Interviewer: A tryptophan stands out in the middle of this binding site. The target is the N-terminal domain of a DjlA-type co-chaperone from Pseudomonadota, and the binder is an antibody Fv.
Target sequence: MGEEVITLDTRLVMAASLIYMSSIDGTIAQQEWGQLKTVVGGDDDLLEAGLDYVRDTPLDKFLADAPALLNRDQRKCILLNVYDSLLSDGTIEPEEESLFDKFLEKFEFTRESIKNELDALFVKNNTKVIGI
Starting binder, heavy then light chain: VH: QVQLVETGGGLVQPGGSLRLSCEASEITNGRHVETWVRQAPGKGLEWVSLINLQDIISLSDSLKGRFTVSRDNSKNTMNLEMNSLRAGDTAVYYCARVIIRPYEQKWVWGQGTTVTVSS VL: AIQLTQSPSSLSASVGDRVTITCQATHDIGLNLNWYQQKPGKAPKLLIYDASNLQTGVPSRFSGSGFGTTFTFTISSLQPEDIATYFCHQIHRRRLIFGPGTKVEIK

A model of the two together, with the target as the first chain:
Amino acid sequence: MGEEVITLDTRLVMAASLIYMSSIDGTIAQQEWGQLKTVVGGDDDLLEAGLDYVRDTPLDKFLADAPALLNRDQRKCILLNVYDSLLSDGTIEPEEESLFDKFLEKFEFTRESIKNELDALFVKNNTKVIGI
Amino acid sequence: QVQLVETGGGLVQPGGSLRLSCEASEITNGRHVETWVRQAPGKGLEWVSLINLQDIISLSDSLKGRFTVSRDNSKNTMNLEMNSLRAGDTAVYYCARVIIRPYEQKWVWGQGTTVTVSS
Amino acid sequence: AIQLTQSPSSLSASVGDRVTITCQATHDIGLNLNWYQQKPGKAPKLLIYDASNLQTGVPSRFSGSGFGTTFTFTISSLQPEDIATYFCHQIHRRRLIFGPGTKVEIK
Repeated sequence: MGEEVITLDTRLVMAASLIYMSSIDGTIAQQEWGQLKTVVGGDDDLLEAGLDYVRDTPLDKFLADAPALLNRDQRKCILLNVYDSLLSDGTIEPEEESLFDKFLEKFEFTRESIKNELDALFVKNNTKVIGI
Repeated sequence: QVQLVETGGGLVQPGGSLRLSCEASEITNGRHVETWVRQAPGKGLEWVSLINLQDIISLSDSLKGRFTVSRDNSKNTMNLEMNSLRAGDTAVYYCARVIIRPYEQKWVWGQGTTVTVSS
Repeated sequence: AIQLTQSPSSLSASVGDRVTITCQATHDIGLNLNWYQQKPGKAPKLLIYDASNLQTGVPSRFSGSGFGTTFTFTISSLQPEDIATYFCHQIHRRRLIFGPGTKVEIK
């Protein structure tokens, strides 16, 4: 029980990816936690495991290990959910864009290869056109 | 509740060096953001440095090259190395911490340690 | 970069008065804004986190509201022990960003 090593798996890759991105600025605000909870299907234990993993694991090691656990559809799903989380903040900062580019590179995507999906996420999150 | 205690303040001559330490009263889950903030006499709060959950360190641009910060989670401490001190560095130095849990953001502040840079 | 401003910079009010302080951010920061009280010679004390959540042990006369770029801090009935400087604060890009503070005094 107390000597358990956190083993990276597909579900933990999703949670850790979101947490690496959300925590780079410092803390994770309540609004961001709500979004993360939605993506992980309400699994608070997975969010806790993700926090423990990020505490214990440098980003570059995570990005080296994670892709081998994922097929291409899973990689794309994670990339799009990570990018969606950034857009919900209203403005993506240069450091967040740079980190997202690292995710793309390690998951073997380019912005061109998922441009249509990224553009759709931008449209989805641009709720100001409705007056919200 | 966790309490933070800063130590290492004192009187130092211009050009001198000091090492400040921030020690927490309880061992936590290690998932926290830690920061140094200073307040010159009669002035507002000025950010000095931050260490995030991923151990990424940020320092105020005006203090880079003179100050460095480190964290030792096994000793539950954060340290601020201050070199080439100037009169403008005279301030009360506070450490602060937030422990990261889902849906929580709770800041804990120390009581501060005074640094005086004077001939 | 995000900057926080506060108004007024100082105020004087009578015991029992309603006091309101405004914090403005240069960018939309959602709910990511805290309010601190600092009494003379003391460390800052968190009163309100994430715009409107009252910290445990803080009297109910303190409240906050706001979203996006404009935030309001209110003391519903000023007490003598509320003499302090009040700061808005957030963390962004691994930096702590502070408002300049509002000094609250009793007439």
What surrounds that tryptophan at the start?

Designer: It is Trp33. Residues without a prefix belong to the target; H: and L: mark the antibody's chains, each numbered sequentially. Trp33 packs against H:Pro102 and H:Tyr103, from the third heavy-chain CDR loop. On one side lie the acids Glu48 and Asp52, which H:Arg31 engages, with Arg55 nearby. On another, L:Arg93 and L:Arg94 reach Glu93 and Glu95. Between them is a less charged patch: Tyr20, Ser23, Ile24 and Thr27. Every structure here, and every statement about binding, is a computer prediction and not a measurement.

Interviewer: The first mutant carries two replacements, H:N29D in the first heavy-chain CDR and L:L31E in the first light-chain CDR. How does it fare?

Designer: Predicted binding is improved, and this mutant becomes the best design so far. H:Asn29 makes a backbone hydrogen bond to Arg55, and H:Asp29 keeps it. L:Leu31 only grazes Gln31, whereas the side chain of L:Glu31 hydrogen-bonds to the backbone of Gln30 and Gln31 and packs on both. A polar side chain probably suits this polar spot better than leucine, but the two replacements come together, so neither can claim the gain.

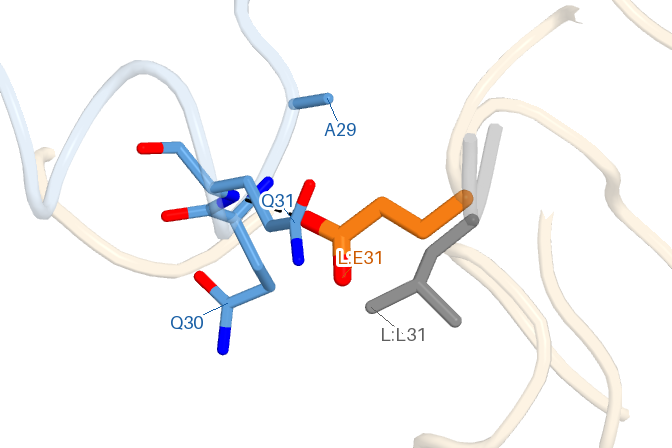
L:L31E beside target residues Ala29, Gln30 and Gln31, with the old side chain in gray, the new one in orange and the target in blue. The close-ups each come from a single predicted structure, whose polar contacts are dashed; some don't hold up in repeat predictions, and the text doesn't count them.

Interviewer: Next is L:D28E, in the same light-chain loop. What does one extra carbon do?

Designer: Predicted binding is essentially unchanged, so the best design stays as it is. Neither L:Asp28 nor L:Glu28 holds a steady contact with the target. The charge is the same too, which likely makes this a quiet swap.

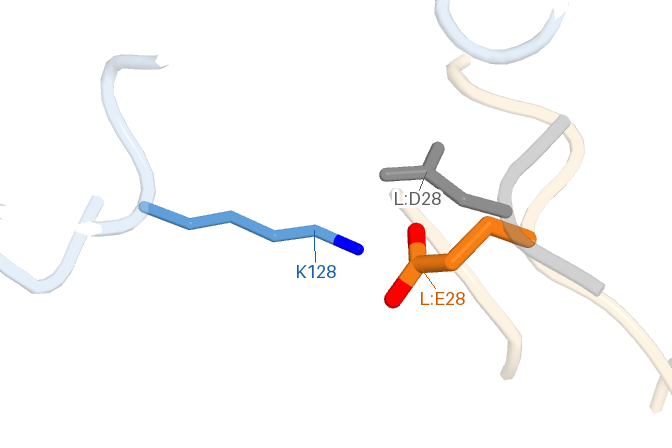
L:D28E, with target residue Lys128 drawn.

Interviewer: Then H:I56R, in the second heavy-chain CDR, where the isoleucine packs on Ile24. Does arginine help or hurt?

Designer: It is predicted to destabilize the complex severely, and it is not kept. H:Arg56 leaves Ile24 and forms a salt bridge with Glu95. Nearby, H:Asn52 loses its side-chain hydrogen bond to the backbone of Ile24, and H:Leu53 no longer packs on Arg55. The new salt bridge apparently does not repay giving up a greasy side chain beside Ile24.

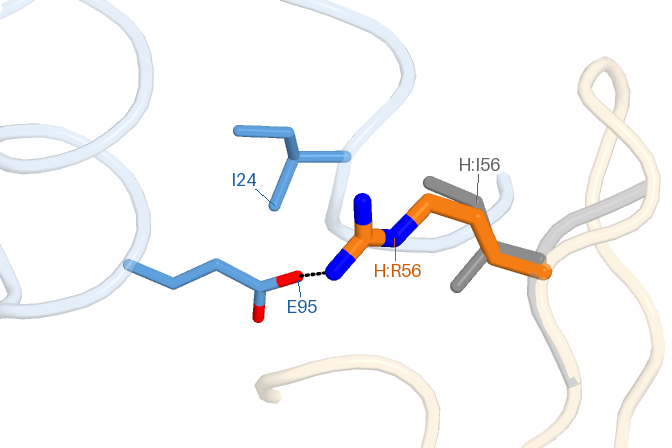
H:I56R beside target residues Ile24 and Glu95.

Interviewer: L:N53Q lengthens a side chain in the second light-chain CDR, close to Gln30. What happens?

Designer: There is no real change in predicted binding, and the best design so far stands. L:Asn53 just brushes Gln30, while L:Gln53 packs on it. Elsewhere, though, L:Arg93 loses its salt bridge with Glu93 and H:Ile56 loses its packing on Ile24. Gains and losses may simply cancel.

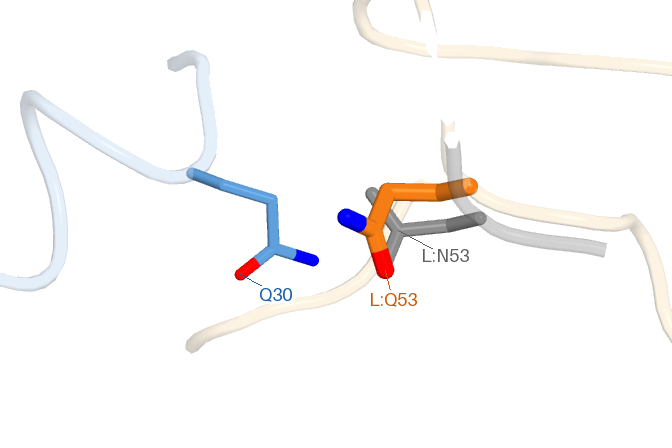
L:N53Q beside target residue Gln30.

Interviewer: Another double mutant pairs H:R31Q with L:E31L, which puts the original leucine back in the light chain. Where does that land?

Designer: About level with the best design so far in predicted binding, so nothing is carried forward. H:Arg31 has salt bridges with Glu48 and Asp52; H:Gln31 has neither, but gains a backbone-to-backbone hydrogen bond with Arg55. L:Leu31 loses the contacts L:Glu31 makes with Gln30 and Gln31. H:Ile100 picks up packing on Trp33 and a backbone hydrogen bond to Arg55, which may compensate. Because the replacements are paired, the cost of each alone stays unknown.

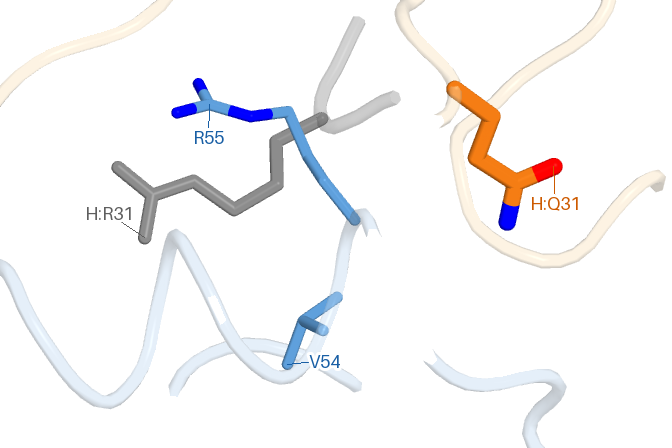
H:R31Q beside target residues Val54 and Arg55, with the old binder laid onto the new pose.

Interviewer: L:R94G strips a long, charged side chain from the third light-chain CDR. What does the prediction say?

Designer: Predicted binding is sharply reduced, and the arginine stays. L:Arg94 hydrogen-bonds through its side chain to the backbone of Ile24, packs on Ile24 and Asp25, and forms a salt bridge with Glu95. L:Gly94 retains only the backbone-to-backbone hydrogen bond with Asp25. The likely reason is plain: glycine has no positive charge to offer this acidic edge.

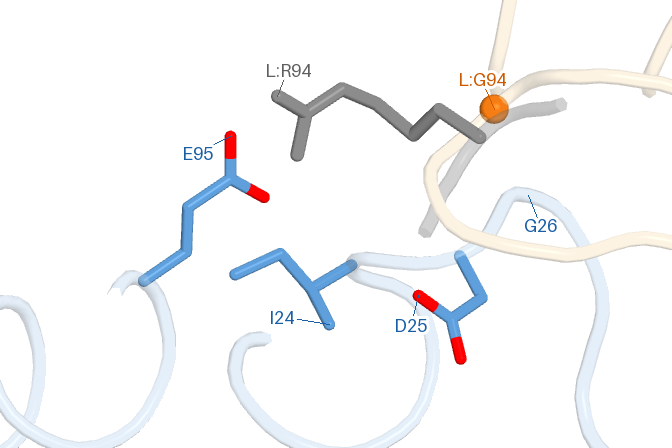
L:R94G beside target residues Ile24, Asp25, Gly26 and Glu95.

Interviewer: H:V98L sits in the third heavy-chain CDR, against Thr27. Is the slightly larger side chain welcome?

Designer: Yes, predicted binding is improved, and H:Leu98 joins the best design so far. Both side chains pack on Thr27. Meanwhile H:Arg31 gives up its salt bridge with Glu48 for hydrogen bonds to the backbone of Val54, Arg55 and Thr57. Leucine's extra greasy bulk may help, but the contacts do not settle the reason.

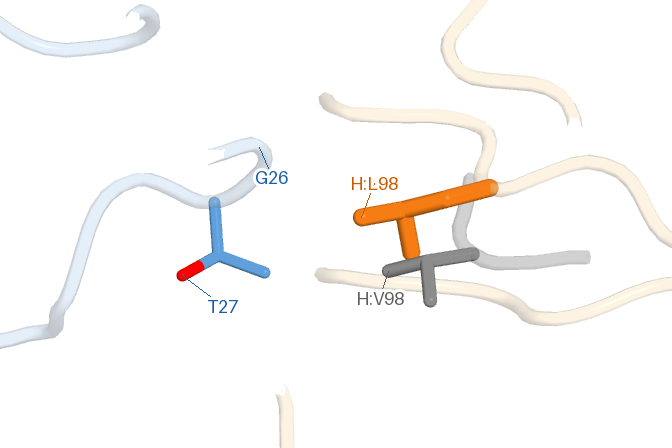
H:V98L beside target residues Gly26 and Thr27.

Interviewer: H:L53F, in the second heavy-chain CDR, swaps leucine for an aromatic ring near Val54. Outcome?

Designer: This one is predicted to destabilize the complex, so leucine remains. Oddly, H:Phe53 touches more of the target: Ser23, Leu51, Val54 and Arg55, where H:Leu53 packs on Val54 alone. The neighbouring H:Gln54 does lose its hydrogen bond to Ser23, but the contacts do not really explain the drop.

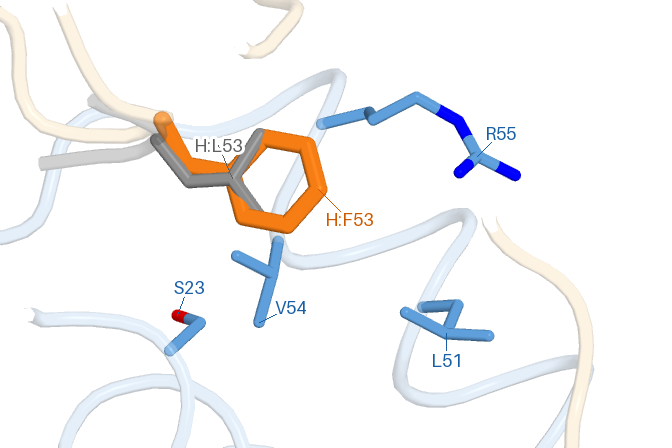
H:L53F beside target residues Ser23, Leu51, Val54 and Arg55.

Interviewer: The next mutant combines H:V33T, in the first heavy-chain CDR, with H:Q54L, in the second. What do they do together?

Designer: Together they are predicted to stabilize the complex, and both are carried forward. H:Val33 packs on Gly26; H:Thr33 does too, and its side chain adds a hydrogen bond to the backbone there. H:Gln54 hydrogen-bonds to Ser23 and to the backbone of Tyr20. H:Leu54 gives up those bonds and packs on Tyr20, Ser23 and Ile24. A greasy side chain plausibly suits Tyr20 and Ile24, though nothing separates its share from that of the threonine.

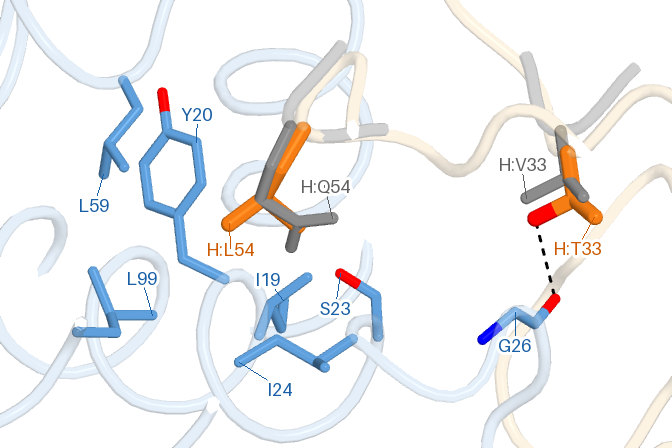
H:Q54L and H:V33T beside target residues Ile19, Tyr20, Ser23, Ile24, Gly26, Leu59 and Leu99.

Interviewer: Now H:G30R, beside Arg55 and Asp56, together with H:P102S, at Trp33. How does that pair do?

Designer: Predicted binding is reduced, and neither replacement is kept. H:Arg30 gains salt bridges with Asp52 and Asp56, but sits close to the like-charged Arg55. H:Ser102 hydrogen-bonds to Glu48 and loses the proline's packing on Trp33. H:Tyr103 also loses its hydrogen bonds to Gln30 and Trp33. Losing a greasy contact with the tryptophan may matter, but the pairing leaves the blame unassigned.

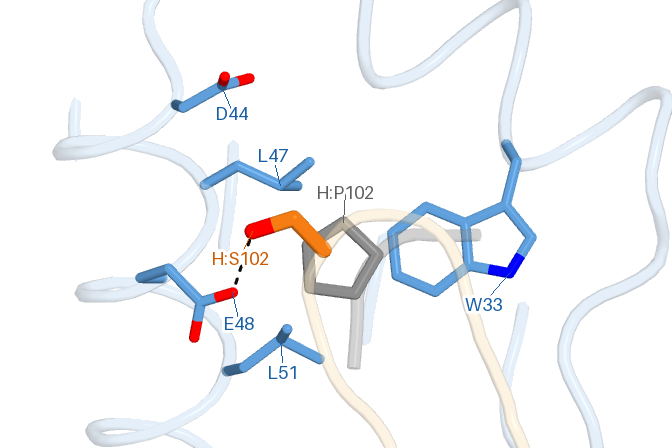
H:P102S beside target residues Trp33, Asp44, Leu47, Glu48 and Leu51.

Interviewer: H:I99L and L:I91V trade similar side chains in the two third CDRs. Does either chain notice?

Designer: Hardly: predicted binding is unchanged, and the best design so far stays put. H:Ile99 merely skims Arg55, and H:Leu99 has no steady contact. L:Val91 packs on Thr27 just as L:Ile91 does. All four side chains are greasy and similar in size, which fits the flat result.

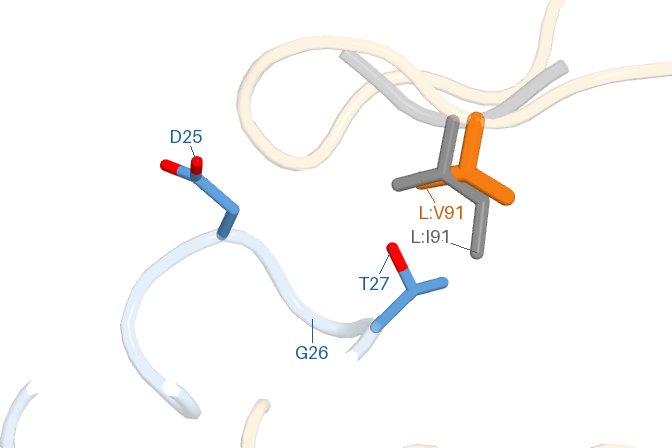
L:I91V beside target residues Asp25, Gly26 and Thr27.

Interviewer: Position H:30 returns, alone this time, as H:G30W. What does a large aromatic do there?

Designer: It leaves predicted binding about where it was, so glycine remains. H:Gly30 makes only slight contact with Arg55 and Asp56, whereas H:Trp30 packs on both and on Asp52. Why that added contact earns nothing is not clear from the model.

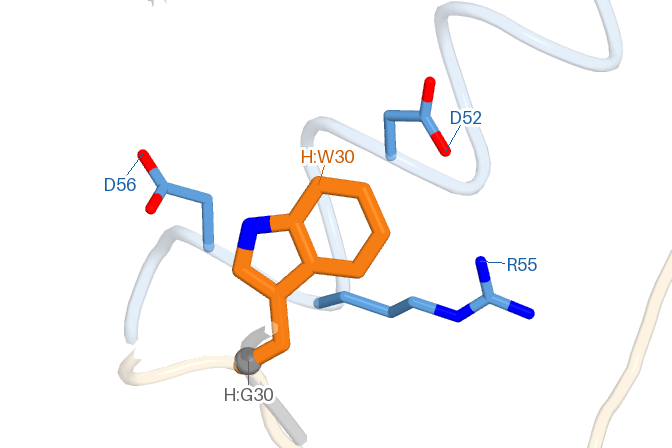
H:G30W beside target residues Asp52, Arg55 and Asp56.

Interviewer: And H:I99R, which places a positive charge near Arg55?

Designer: No meaningful change in predicted binding, and isoleucine stays. H:Arg99 comes near Arg55 without any favourable contact. Like charges should repel, but the original side chain has little hold here either, so there is probably little to lose.

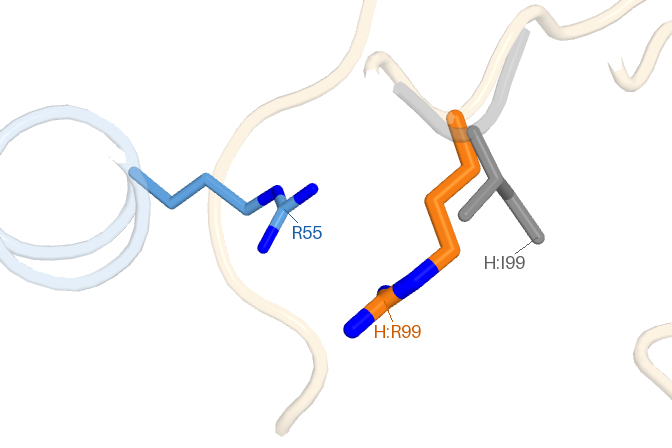
H:I99R beside target residue Arg55.

Interviewer: H:H32Y, in the first heavy-chain CDR, also faces Arg55. Does tyrosine match histidine?

Designer: It does, with predicted binding unchanged and histidine retained. H:His32 hydrogen-bonds to Arg55 and packs on it; H:Tyr32 only packs. Both are aromatic, so the surviving packing may be what counts.

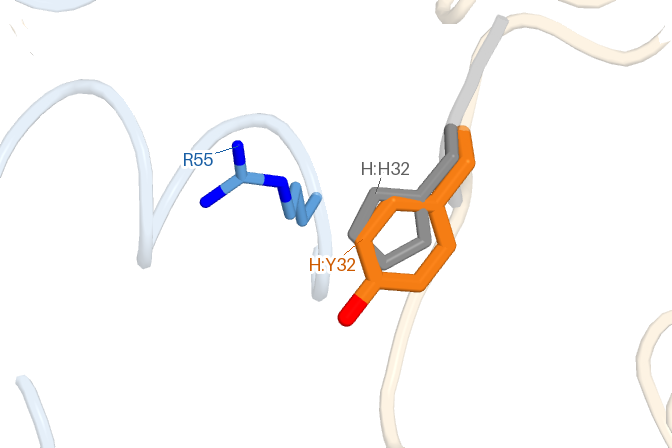
H:H32Y beside target residue Arg55.

Interviewer: So which design finishes as the overall best?

Designer: The mutant that brings in H:V33T and H:Q54L, on top of H:N29D, L:L31E and H:V98L. Its predicted binding is far better than the starting design's.
Final binder, heavy then light chain: VH: QVQLVETGGGLVQPGGSLRLSCEASEITDGRHTETWVRQAPGKGLEWVSLINLLDIISLSDSLKGRFTVSRDNSKNTMNLEMNSLRAGDTAVYYCARLIIRPYEQKWVWGQGTTVTVSS VL: AIQLTQSPSSLSASVGDRVTITCQATHDIGENLNWYQQKPGKAPKLLIYDASNLQTGVPSRFSGSGFGTTFTFTISSLQPEDIATYFCHQIHRRRLIFGPGTKVEIK

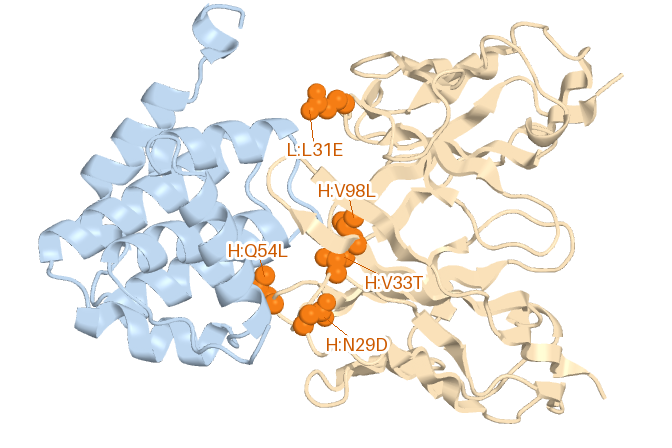
The whole final complex, with the target in pale blue, the binder in pale orange and the side chains that differ from the start as orange spheres.

Interviewer: What, then, does this target want from a binder?

Designer: The predictions favor a greasy centre with charge at the edges. Around Tyr20, Ser23, Ile24 and Val54, they favor leucine at H:53, not phenylalanine, and isoleucine at H:56, not arginine. Leucine at H:54 looks good, but only alongside threonine at H:33. At Thr27, leucine at H:98 beats valine. L:94 calls for a long, positive side chain facing Asp25 and Glu95; glycine there is costly.

Trp33 is met by H:Pro102 and H:Tyr103. Keeping the proline is prudent, although serine was only tried alongside H:G30R. In the final model H:Arg101 pairs with Glu48 and Asp52, but no replacement tests it. Glutamate at L:31 suits Gln30 on paper, yet its value, like that of aspartate at H:29, is never isolated.

Other positions are forgiving: L:28, L:53, H:99 and H:32 accept the replacements tried, as does H:30 with tryptophan. What to avoid is putting charge where a greasy side chain meets Ile24, removing the positive charge at L:94, or assuming that more contact means stronger predicted binding.